# Refining a minibinder against an archaeal HEPN domain-containing protein

The starting design is a helical minibinder of 94 residues, modelled against a HEPN domain-containing protein from Archaea.

Target sequence: MNIEQCLEQGLLVKAKAELEKAKSSIEMARHKLELAEAEFDHGLFESAVISSYASMFHSARALLFKDGFKERSHFAVYVYVNEEYSARLERKYLNEFNSLRLQRHELMYGLERNAEVQESSADTTIKMAKGFLEAVKKMLQENNSKRKKTI

Starting binder sequence: SAAALAAAVSAALDEYANIIKEFRAELKKVKAAAGIDVDDDDIEKIDVDDVPFLVIKYTSGPLREKYKKLHKRLLQLEEFLLKHPNANADDDDN

Predicted complex (target, then binder):
């Protein structure tokens, strides 16, 4: 599936580019990362992974707001950044984002709790979310016209 | 063959859309049973990824097992569609 198919399916909607919403989404991503770190420090590793994913989601969503899109599914957000930003975001971040998108529902509904989230896994997930947030922040500080054009 | 792949991707897109419609219809029934009357526009604004889990969360027995299987099929379609992002491009114009 590509961005055009997401638009045709209603999974993405074209909207006016809104840099203020992009900035607000980055602040939400930072807040979710702080929450993940606090949850980790209290031994709440499943919650820390959920909050880390929320940080990655809001980081990616900032790119949609900047580029004039609104998402209707988390799947479409992954499709969007994987197609538009695969040359500018490290593959490890994109792979982690999609992997956590799938995992989060199992964690949120308590279906596979304590057996699947170890301290080391939660720690790695937080570090990945932090790296992803910093990568997106750096791109938002650059000229958006240059990033939309493939070099 | 490129024609066979394009047909398979088109069928997958149709099946994906139909499964989402089925989950949305069931979520509407679940909300109505809880005394929450919502229209189709309200349902369509709910994040598509959350709709199957809400349906599964609020159904039970054979009905829940049906929707768990349907959700698994939806995820298989996502995986297939992610592998073939350009199969509906106008033929082989590389």

The binder meets the target with helices 1, 3 and 4 and their neighbouring loops. On helix 1, Leu13 rests against target Met1 and Gln5, and Tyr16 against target Leu11 and Phe75.

Just before helix 3, binder Asp47 hydrogen-bonds to target His74. Within the helix, Val48 pairs its backbone with that of target Arg72, while Asp49 sits among target His74, Phe75, Arg101 and His105. Binder Asp50 forms a salt bridge with target Arg104, and binder Phe53 lies against target His105 and Tyr109.

On helix 4, Glu78 meets target Phe75 and Arg101, Leu81 meets target Met1, and Leu82 meets target Phe75 and Tyr78. In the following loop, the backbone of Pro85 hydrogen-bonds to target Asn2.

Every binding outcome here comes from scoring predicted structures, so neither structures nor outcomes are measured. Each variant is compared with the reference, meaning the best design up to that point.

## 1. p.Glu78Gln

Introduce p.Glu78Gln and what you get is a decline in predicted binding. Glutamine keeps helix 4 in contact with target Phe75, but the salt bridge to target Arg101 becomes a hydrogen bond. The two side chains are nearly the same shape, so the lost charge is the likely cost. The starting design remains the reference.

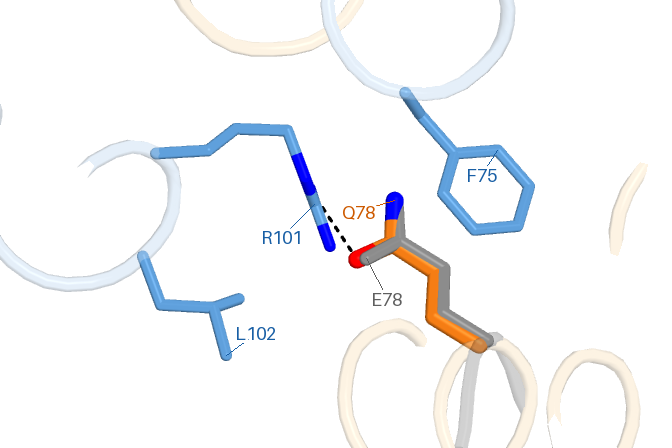
Binder p.Glu78Gln, with the old side chain in gray, the new one in orange, and target Phe75, Arg101 and Leu102 in blue. In every panel, a dashed line is a polar contact in that particular model; the text follows the consensus of the predictions, so the two can differ.

## 2. p.Glu78Phe

With p.Glu78Phe, modelled binding deteriorates sharply versus the reference. The variant cannot be placed reliably on the target, so its contacts are unknown. A phenyl ring might seem a good neighbour for target Phe75, but it cannot replace glutamate's salt bridge to target Arg101 and may be too bulky. Glu78 stays.

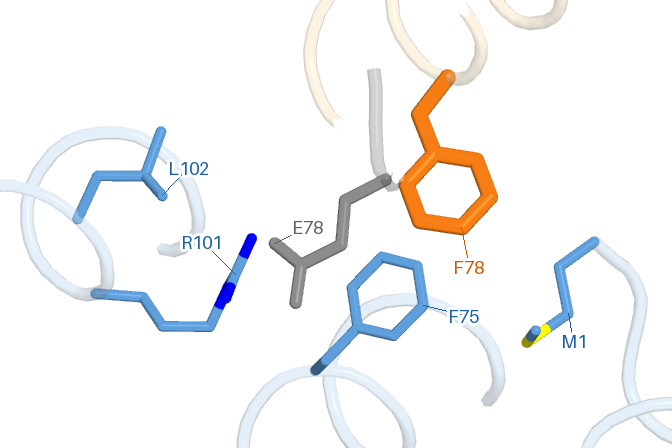
Binder p.Glu78Phe overlaid on the reference pose, with target Met1, Phe75, Arg101 and Leu102.

## 3. p.Glu78Arg

The p.Glu78Arg variant's predicted affinity for the target is roughly maintained. However, the binder sits differently, and Arg78 finds no consistent partner. A positive charge plausibly disfavors the original place beside target Arg101. A similar outcome from another pose does not show that arginine fits the original site, and the mutation is not kept.

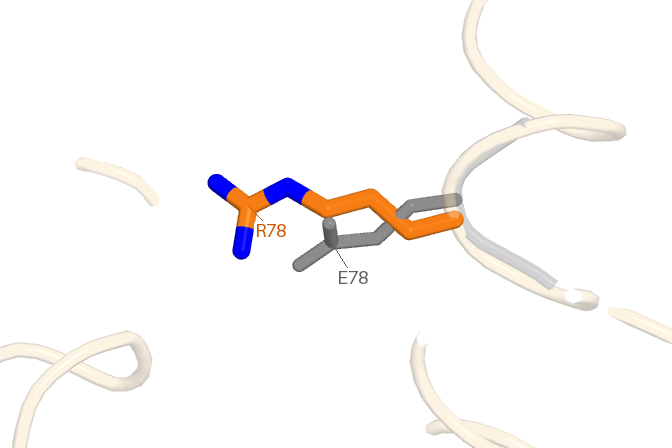
Binder p.Glu78Arg, with the reference overlaid on the variant's pose and no target residue near enough to draw.

## 4. p.Ala17Leu

The computed affinity conferred by p.Ala17Leu trails that of the reference. On helix 1, alanine only grazes target Gln9, whereas leucine settles against it. The added contact does not explain the decline, though a polar glutamine may offer little reward for a larger hydrophobic neighbour. Ala17 is retained.

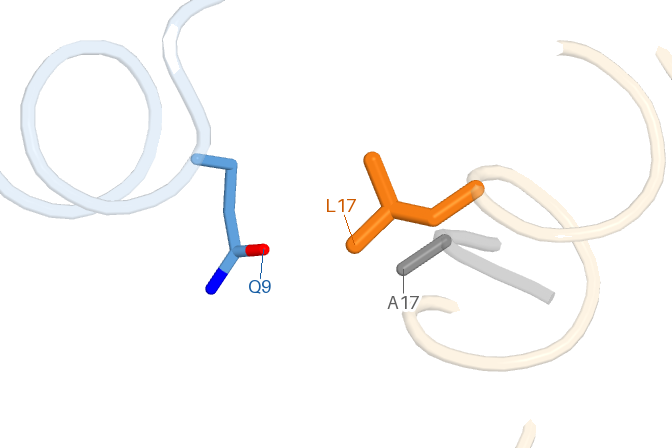
Binder p.Ala17Leu beside target Gln9.

## 5. p.Asp49Tyr

Introduce p.Asp49Tyr and predicted binding falls steeply. In the reference, this helix 3 aspartate touches target His74 and His105, hydrogen-bonds to the backbone of target Phe75 and pairs with target Arg101. With tyrosine, no trustworthy pose emerges. A large neutral ring probably cannot stand in for a small carboxylate in such close, polar surroundings, so Asp49 stays.

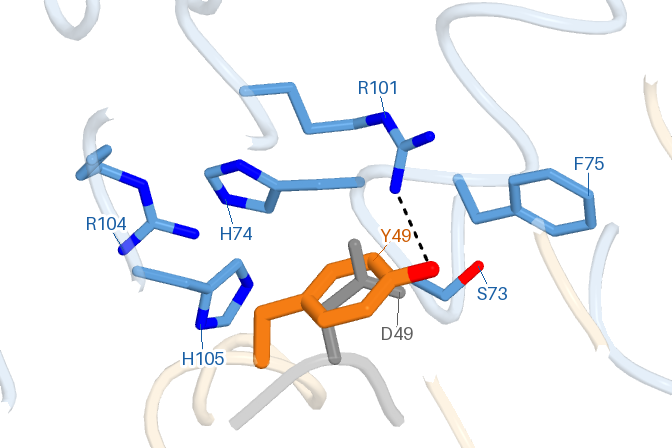
Binder p.Asp49Tyr among target Ser73, His74, Phe75, Arg101, Arg104 and His105.

## 6. p.Ile46Val

With p.Ile46Val, modelled binding holds about steady versus the reference. Either residue at this loop position only brushes target Arg72, which fits the small effect of removing a carbon. Nearby, binder Asp49 gains a hydrogen bond to the backbone of target His74 and loses the one from its own backbone to target His105. The reference is unchanged.

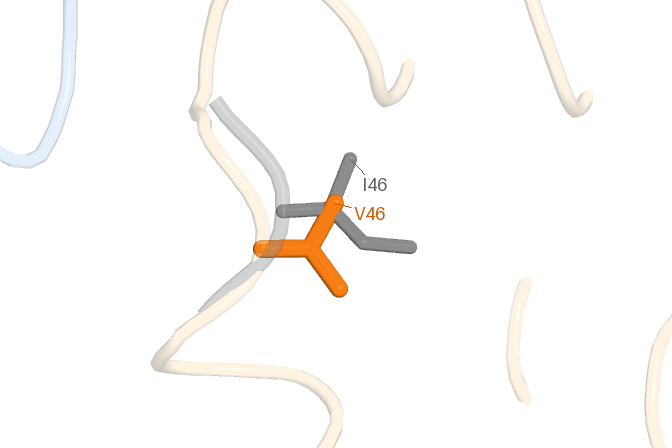
Binder p.Ile46Val, with no target residue within drawing distance.

## 7. p.Asp47Met

The p.Asp47Met variant's predicted affinity decreases. The original loop aspartate leans on target His74 and hydrogen-bonds to it, while the methionine variant has no dependable placement. A long, nonpolar side chain may suit this spot poorly, since short polar residues often stabilize the start of a helix. The mutation is dropped.

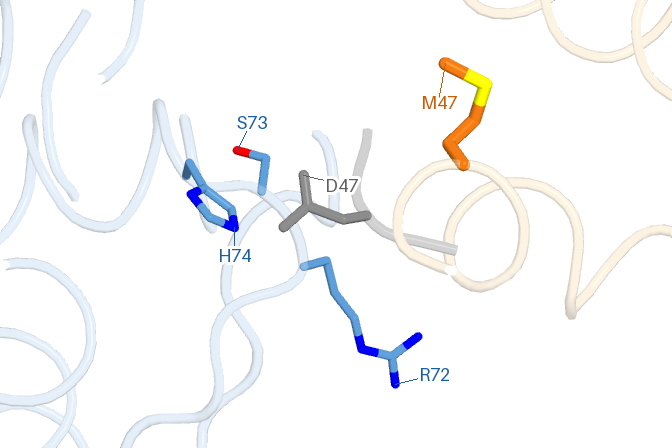
Binder p.Asp47Met overlaid on the reference pose, with target Arg72, Ser73 and His74.

## 8. p.Asp47Ser

The predicted affinity conferred by p.Asp47Ser exceeds that of the reference. Serine gives up the hydrogen bond to target His74 and makes only light contact with target Arg72, Ser73 and His74. Binder Asp49 gains a hydrogen bond to the backbone of target His74, but loses its salt bridge to target Arg101 and its backbone hydrogen bond to target His105.

These exchanges do not obviously add up to a gain. Taken together with methionine, they suggest that the position prefers something small, polar and uncharged. This variant becomes the reference.

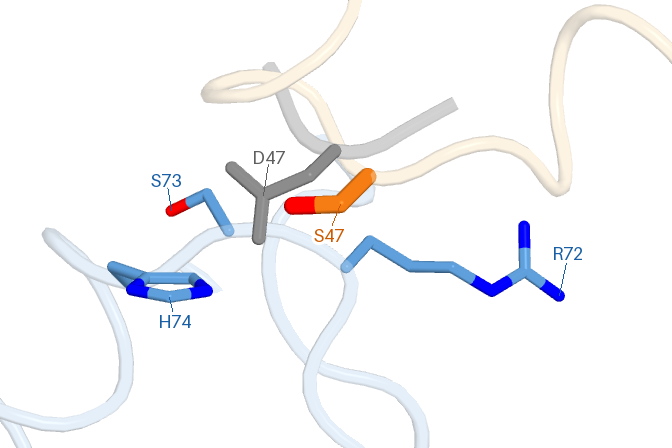
Binder p.Asp47Ser beside target Arg72, Ser73 and His74.

## 9. p.Glu78Gln

Introduce p.Glu78Gln, now alongside Ser47, and you again get a decline in predicted binding. Contact with target Phe75 persists, and the salt bridge to target Arg101 again becomes a hydrogen bond. A new hydrogen bond from the backbone of binder Leu13 to target Gln9 does not compensate. Seeing the same result in two backgrounds strengthens the case for the negative charge, and Glu78 stays.

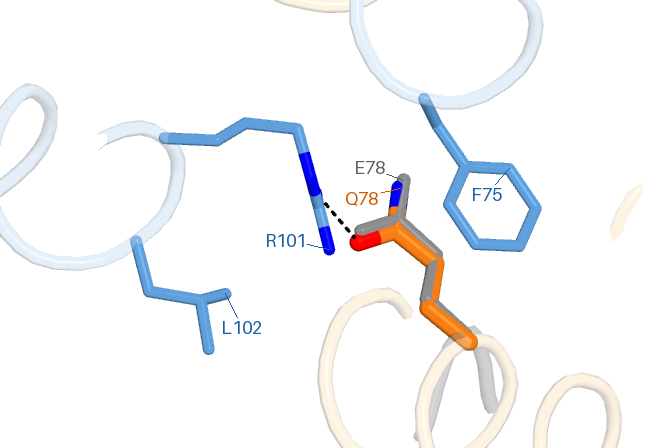
Binder p.Glu78Gln with target Phe75, Arg101 and Leu102.

## 10. p.Tyr16His

With p.Tyr16His, computed binding deteriorates versus the reference. Tyrosine reaches from helix 1 to lie against target Leu11 and Phe75, whereas histidine only skims those residues and target Gln9. The smaller, more polar ring probably covers this hydrophobic patch less well. Tyr16 is retained.

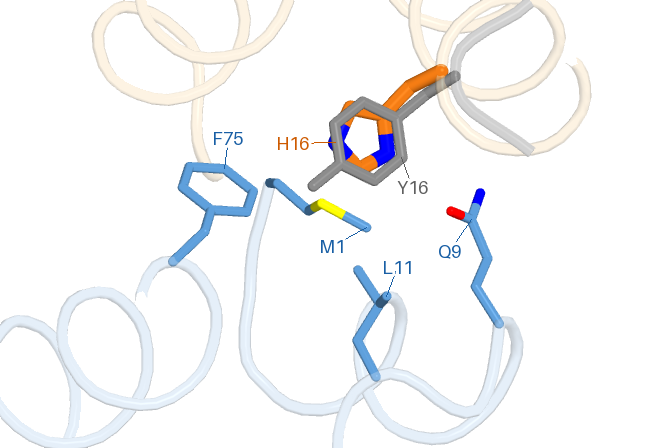
Binder p.Tyr16His with target Met1, Gln9, Leu11 and Phe75.

## 11. p.Ile20Val

The p.Ile20Val variant's modelled affinity is essentially maintained. Shortening this helix 1 residue removes a glancing contact with target Leu11, while binder Asp49 picks up hydrogen bonds to target Ser73 and His105. These changes may offset each other, or each may matter little. The reference keeps Ile20.

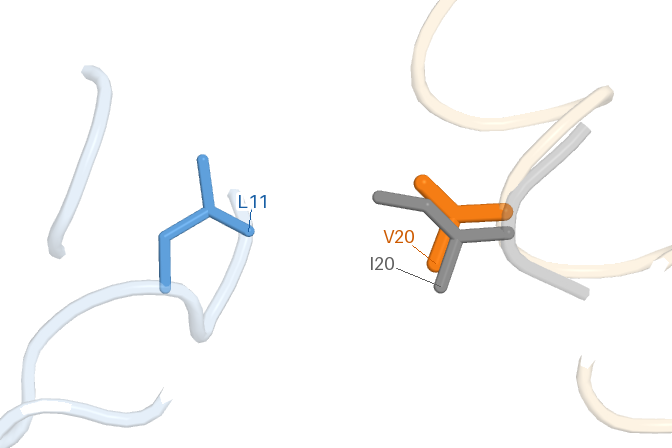
Binder p.Ile20Val near target Leu11.

## 12. p.Phe53Met

The predicted affinity conferred by p.Phe53Met falls far short of the reference's. Phenylalanine on helix 3 lies against target His105 and Tyr109. With methionine, the binder adopts another pose, in which this residue meets target Glu34 and Leu35. Both side chains are hydrophobic, so the flat, rigid ring may be what holds the original arrangement. Phe53 stays.

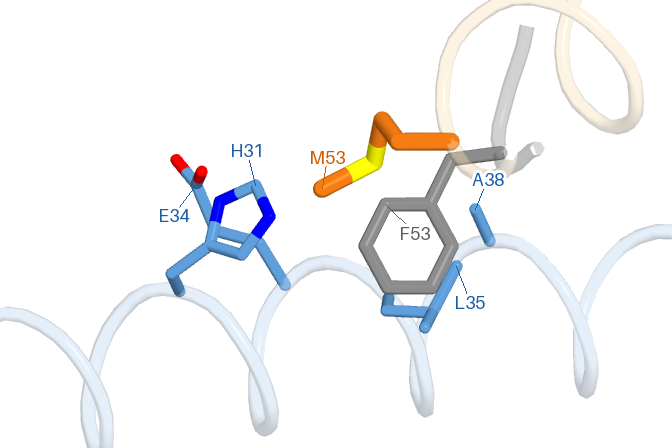
Binder p.Phe53Met, with the reference overlaid on the variant's pose, beside target His31, Glu34, Leu35 and Ala38.

## 13. p.Leu81Val

Introduce p.Leu81Val and the result is a large drop in predicted binding. Both residues touch target Met1 and share a backbone-to-backbone hydrogen bond with it, so the contacts leave the loss unexplained. Valine is shorter and branches nearer the backbone, which could loosen the fit or unsettle helix 4. The mutation is discarded.

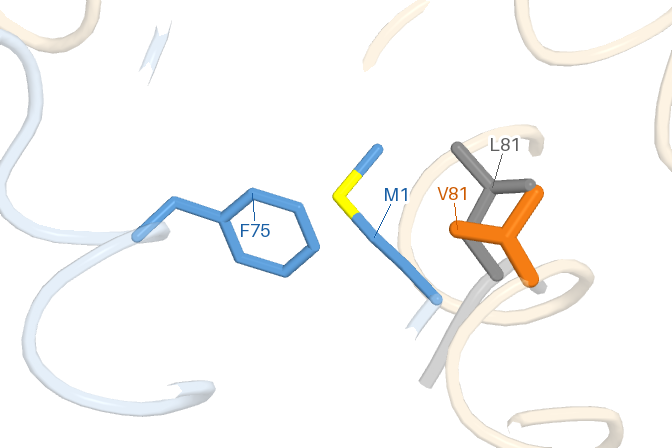
Binder p.Leu81Val with target Met1 and Phe75.

## 14. p.Leu54Phe

With p.Leu54Phe, modelled binding weakens versus the reference. Neither residue at this helix 3 position consistently touches the target, and the only contact change is an added hydrogen bond from binder Asn86 to target Asn2. That does not account for the decline, although the larger ring might disturb the binder's own packing. Leu54 remains.

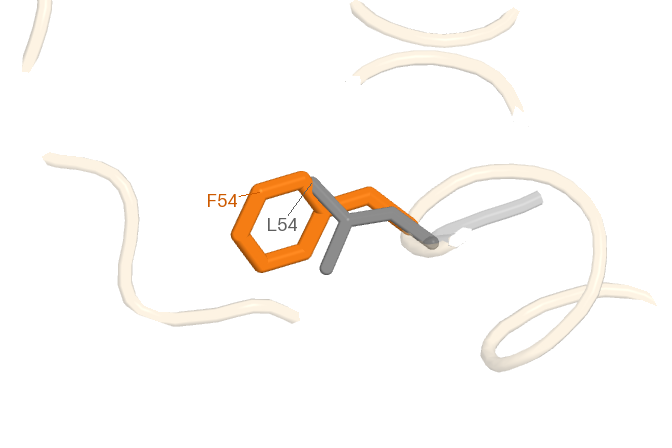
Binder p.Leu54Phe, with no target residue close enough to show.

## 15. p.Leu81Pro

The p.Leu81Pro variant's predicted affinity decreases greatly. Leucine holds target Met1 through packing and a backbone hydrogen bond, but the proline variant cannot be positioned with any certainty. Proline lacks an amide hydrogen and restricts the backbone, so it probably distorts this end of helix 4. Like valine, it also lacks leucine's reach. Leu81 stays.

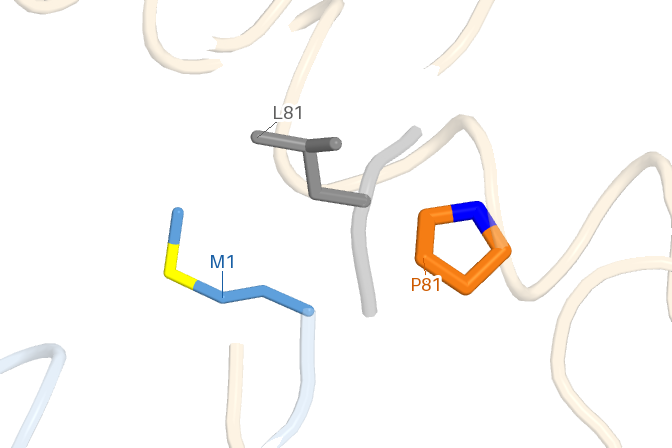
Binder p.Leu81Pro overlaid on the reference pose, beside target Met1.

## 16. p.Pro52Ile

The predicted affinity conferred by p.Pro52Ile far exceeds that of the reference. Neither residue makes lasting contact with the target. Elsewhere, the backbone of binder Leu13 gains a hydrogen bond to target Gln9, and binder Asp50 loses its salt bridge with target Arg104.

These contacts alone do not explain so large a gain. One inference is that removing proline lets helix 3 form more regularly and present Val48, Asp49 and Phe53 better. This variant, which also carries Ser47, becomes the reference.

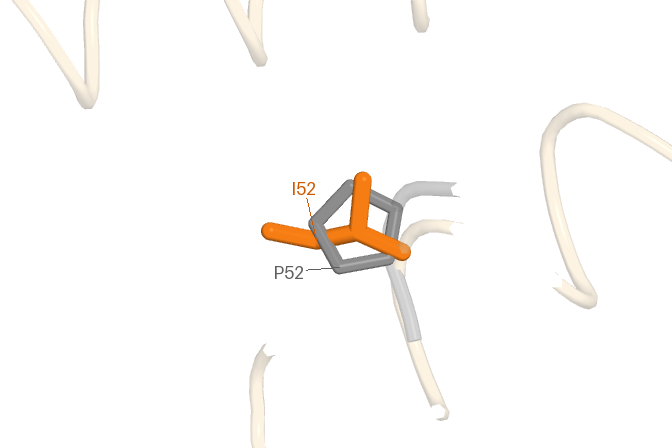
Binder p.Pro52Ile, with no target residue near enough to draw.

## 17. p.Glu78Lys

Introduce p.Glu78Lys and what you get is a severe decline in predicted binding. The binder shifts to another pose, and lysine replaces neither of glutamate's contacts with target Phe75 and Arg101. Repulsion from that arginine could explain why both positive substitutions change the pose, though not why lysine fares so much worse against its reference. Glu78 is kept.

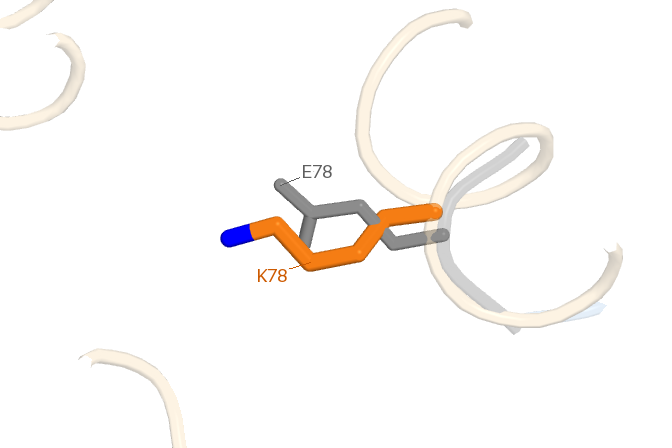
Binder p.Glu78Lys, with the reference overlaid on the variant's pose and no target residue within drawing distance.

## The resulting design

The best design overall is p.Pro52Ile/p.Asp47Ser. It is predicted to bind far better than the starting design, and its interface is modelled with confidence.

Final binder sequence: SAAALAAAVSAALDEYANIIKEFRAELKKVKAAAGIDVDDDDIEKISVDDVIFLVIKYTSGPLREKYKKLHKRLLQLEEFLLKHPNANADDDDN

In this model, binder Ser47 rests on target Arg72, and binder Asp49 forms its salt bridge with target Arg104. Along helix 4, His71 and Leu75 lie against target His105, and Lys72 pairs with target Glu112.

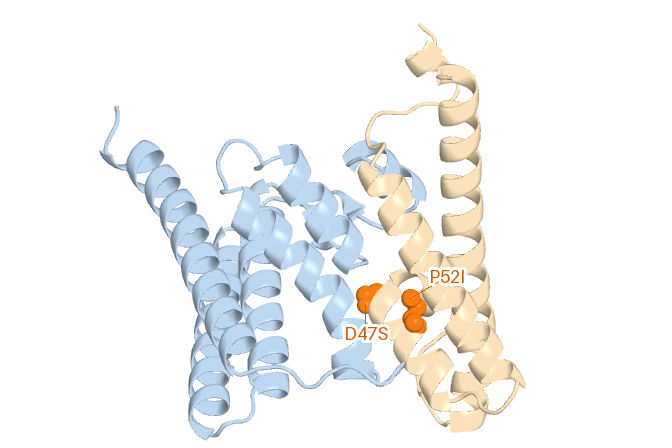
The whole final complex, with the target in pale blue, the binder in pale orange, and the changed side chains, Ser47 and Ile52, as orange spheres.

## What this target wants from a binder

The predictions favor acidic residues facing the target's arginines: binder Glu78 for target Arg101, and the compact binder Asp49 near target His74 and Arg104. They also favor large aromatic rings, with binder Tyr16 over target Leu11 and Phe75 and binder Phe53 against target Tyr109, and a leucine at binder position 81 for target Met1. Binder Leu13, Val48 and Leu82 line the interface too, but no variant tests them.

The predicted gains come from a small polar serine at binder position 47 and from isoleucine in place of proline at position 52, which suggests that the shape of helix 3 matters alongside its direct contacts. Trimming binder Ile20 or Ile46 to valine makes little difference.

On the binder, the models argue against neutralizing Glu78, and reversing its charge changes the pose without benefit. They also disfavor the bulky residues tried at positions 17, 47, 49 and 54, histidine at 16, methionine at 53, and valine or proline at 81. An added contact is not enough reason to keep a mutation, because the predictions can favor a design even when it gives up a salt bridge.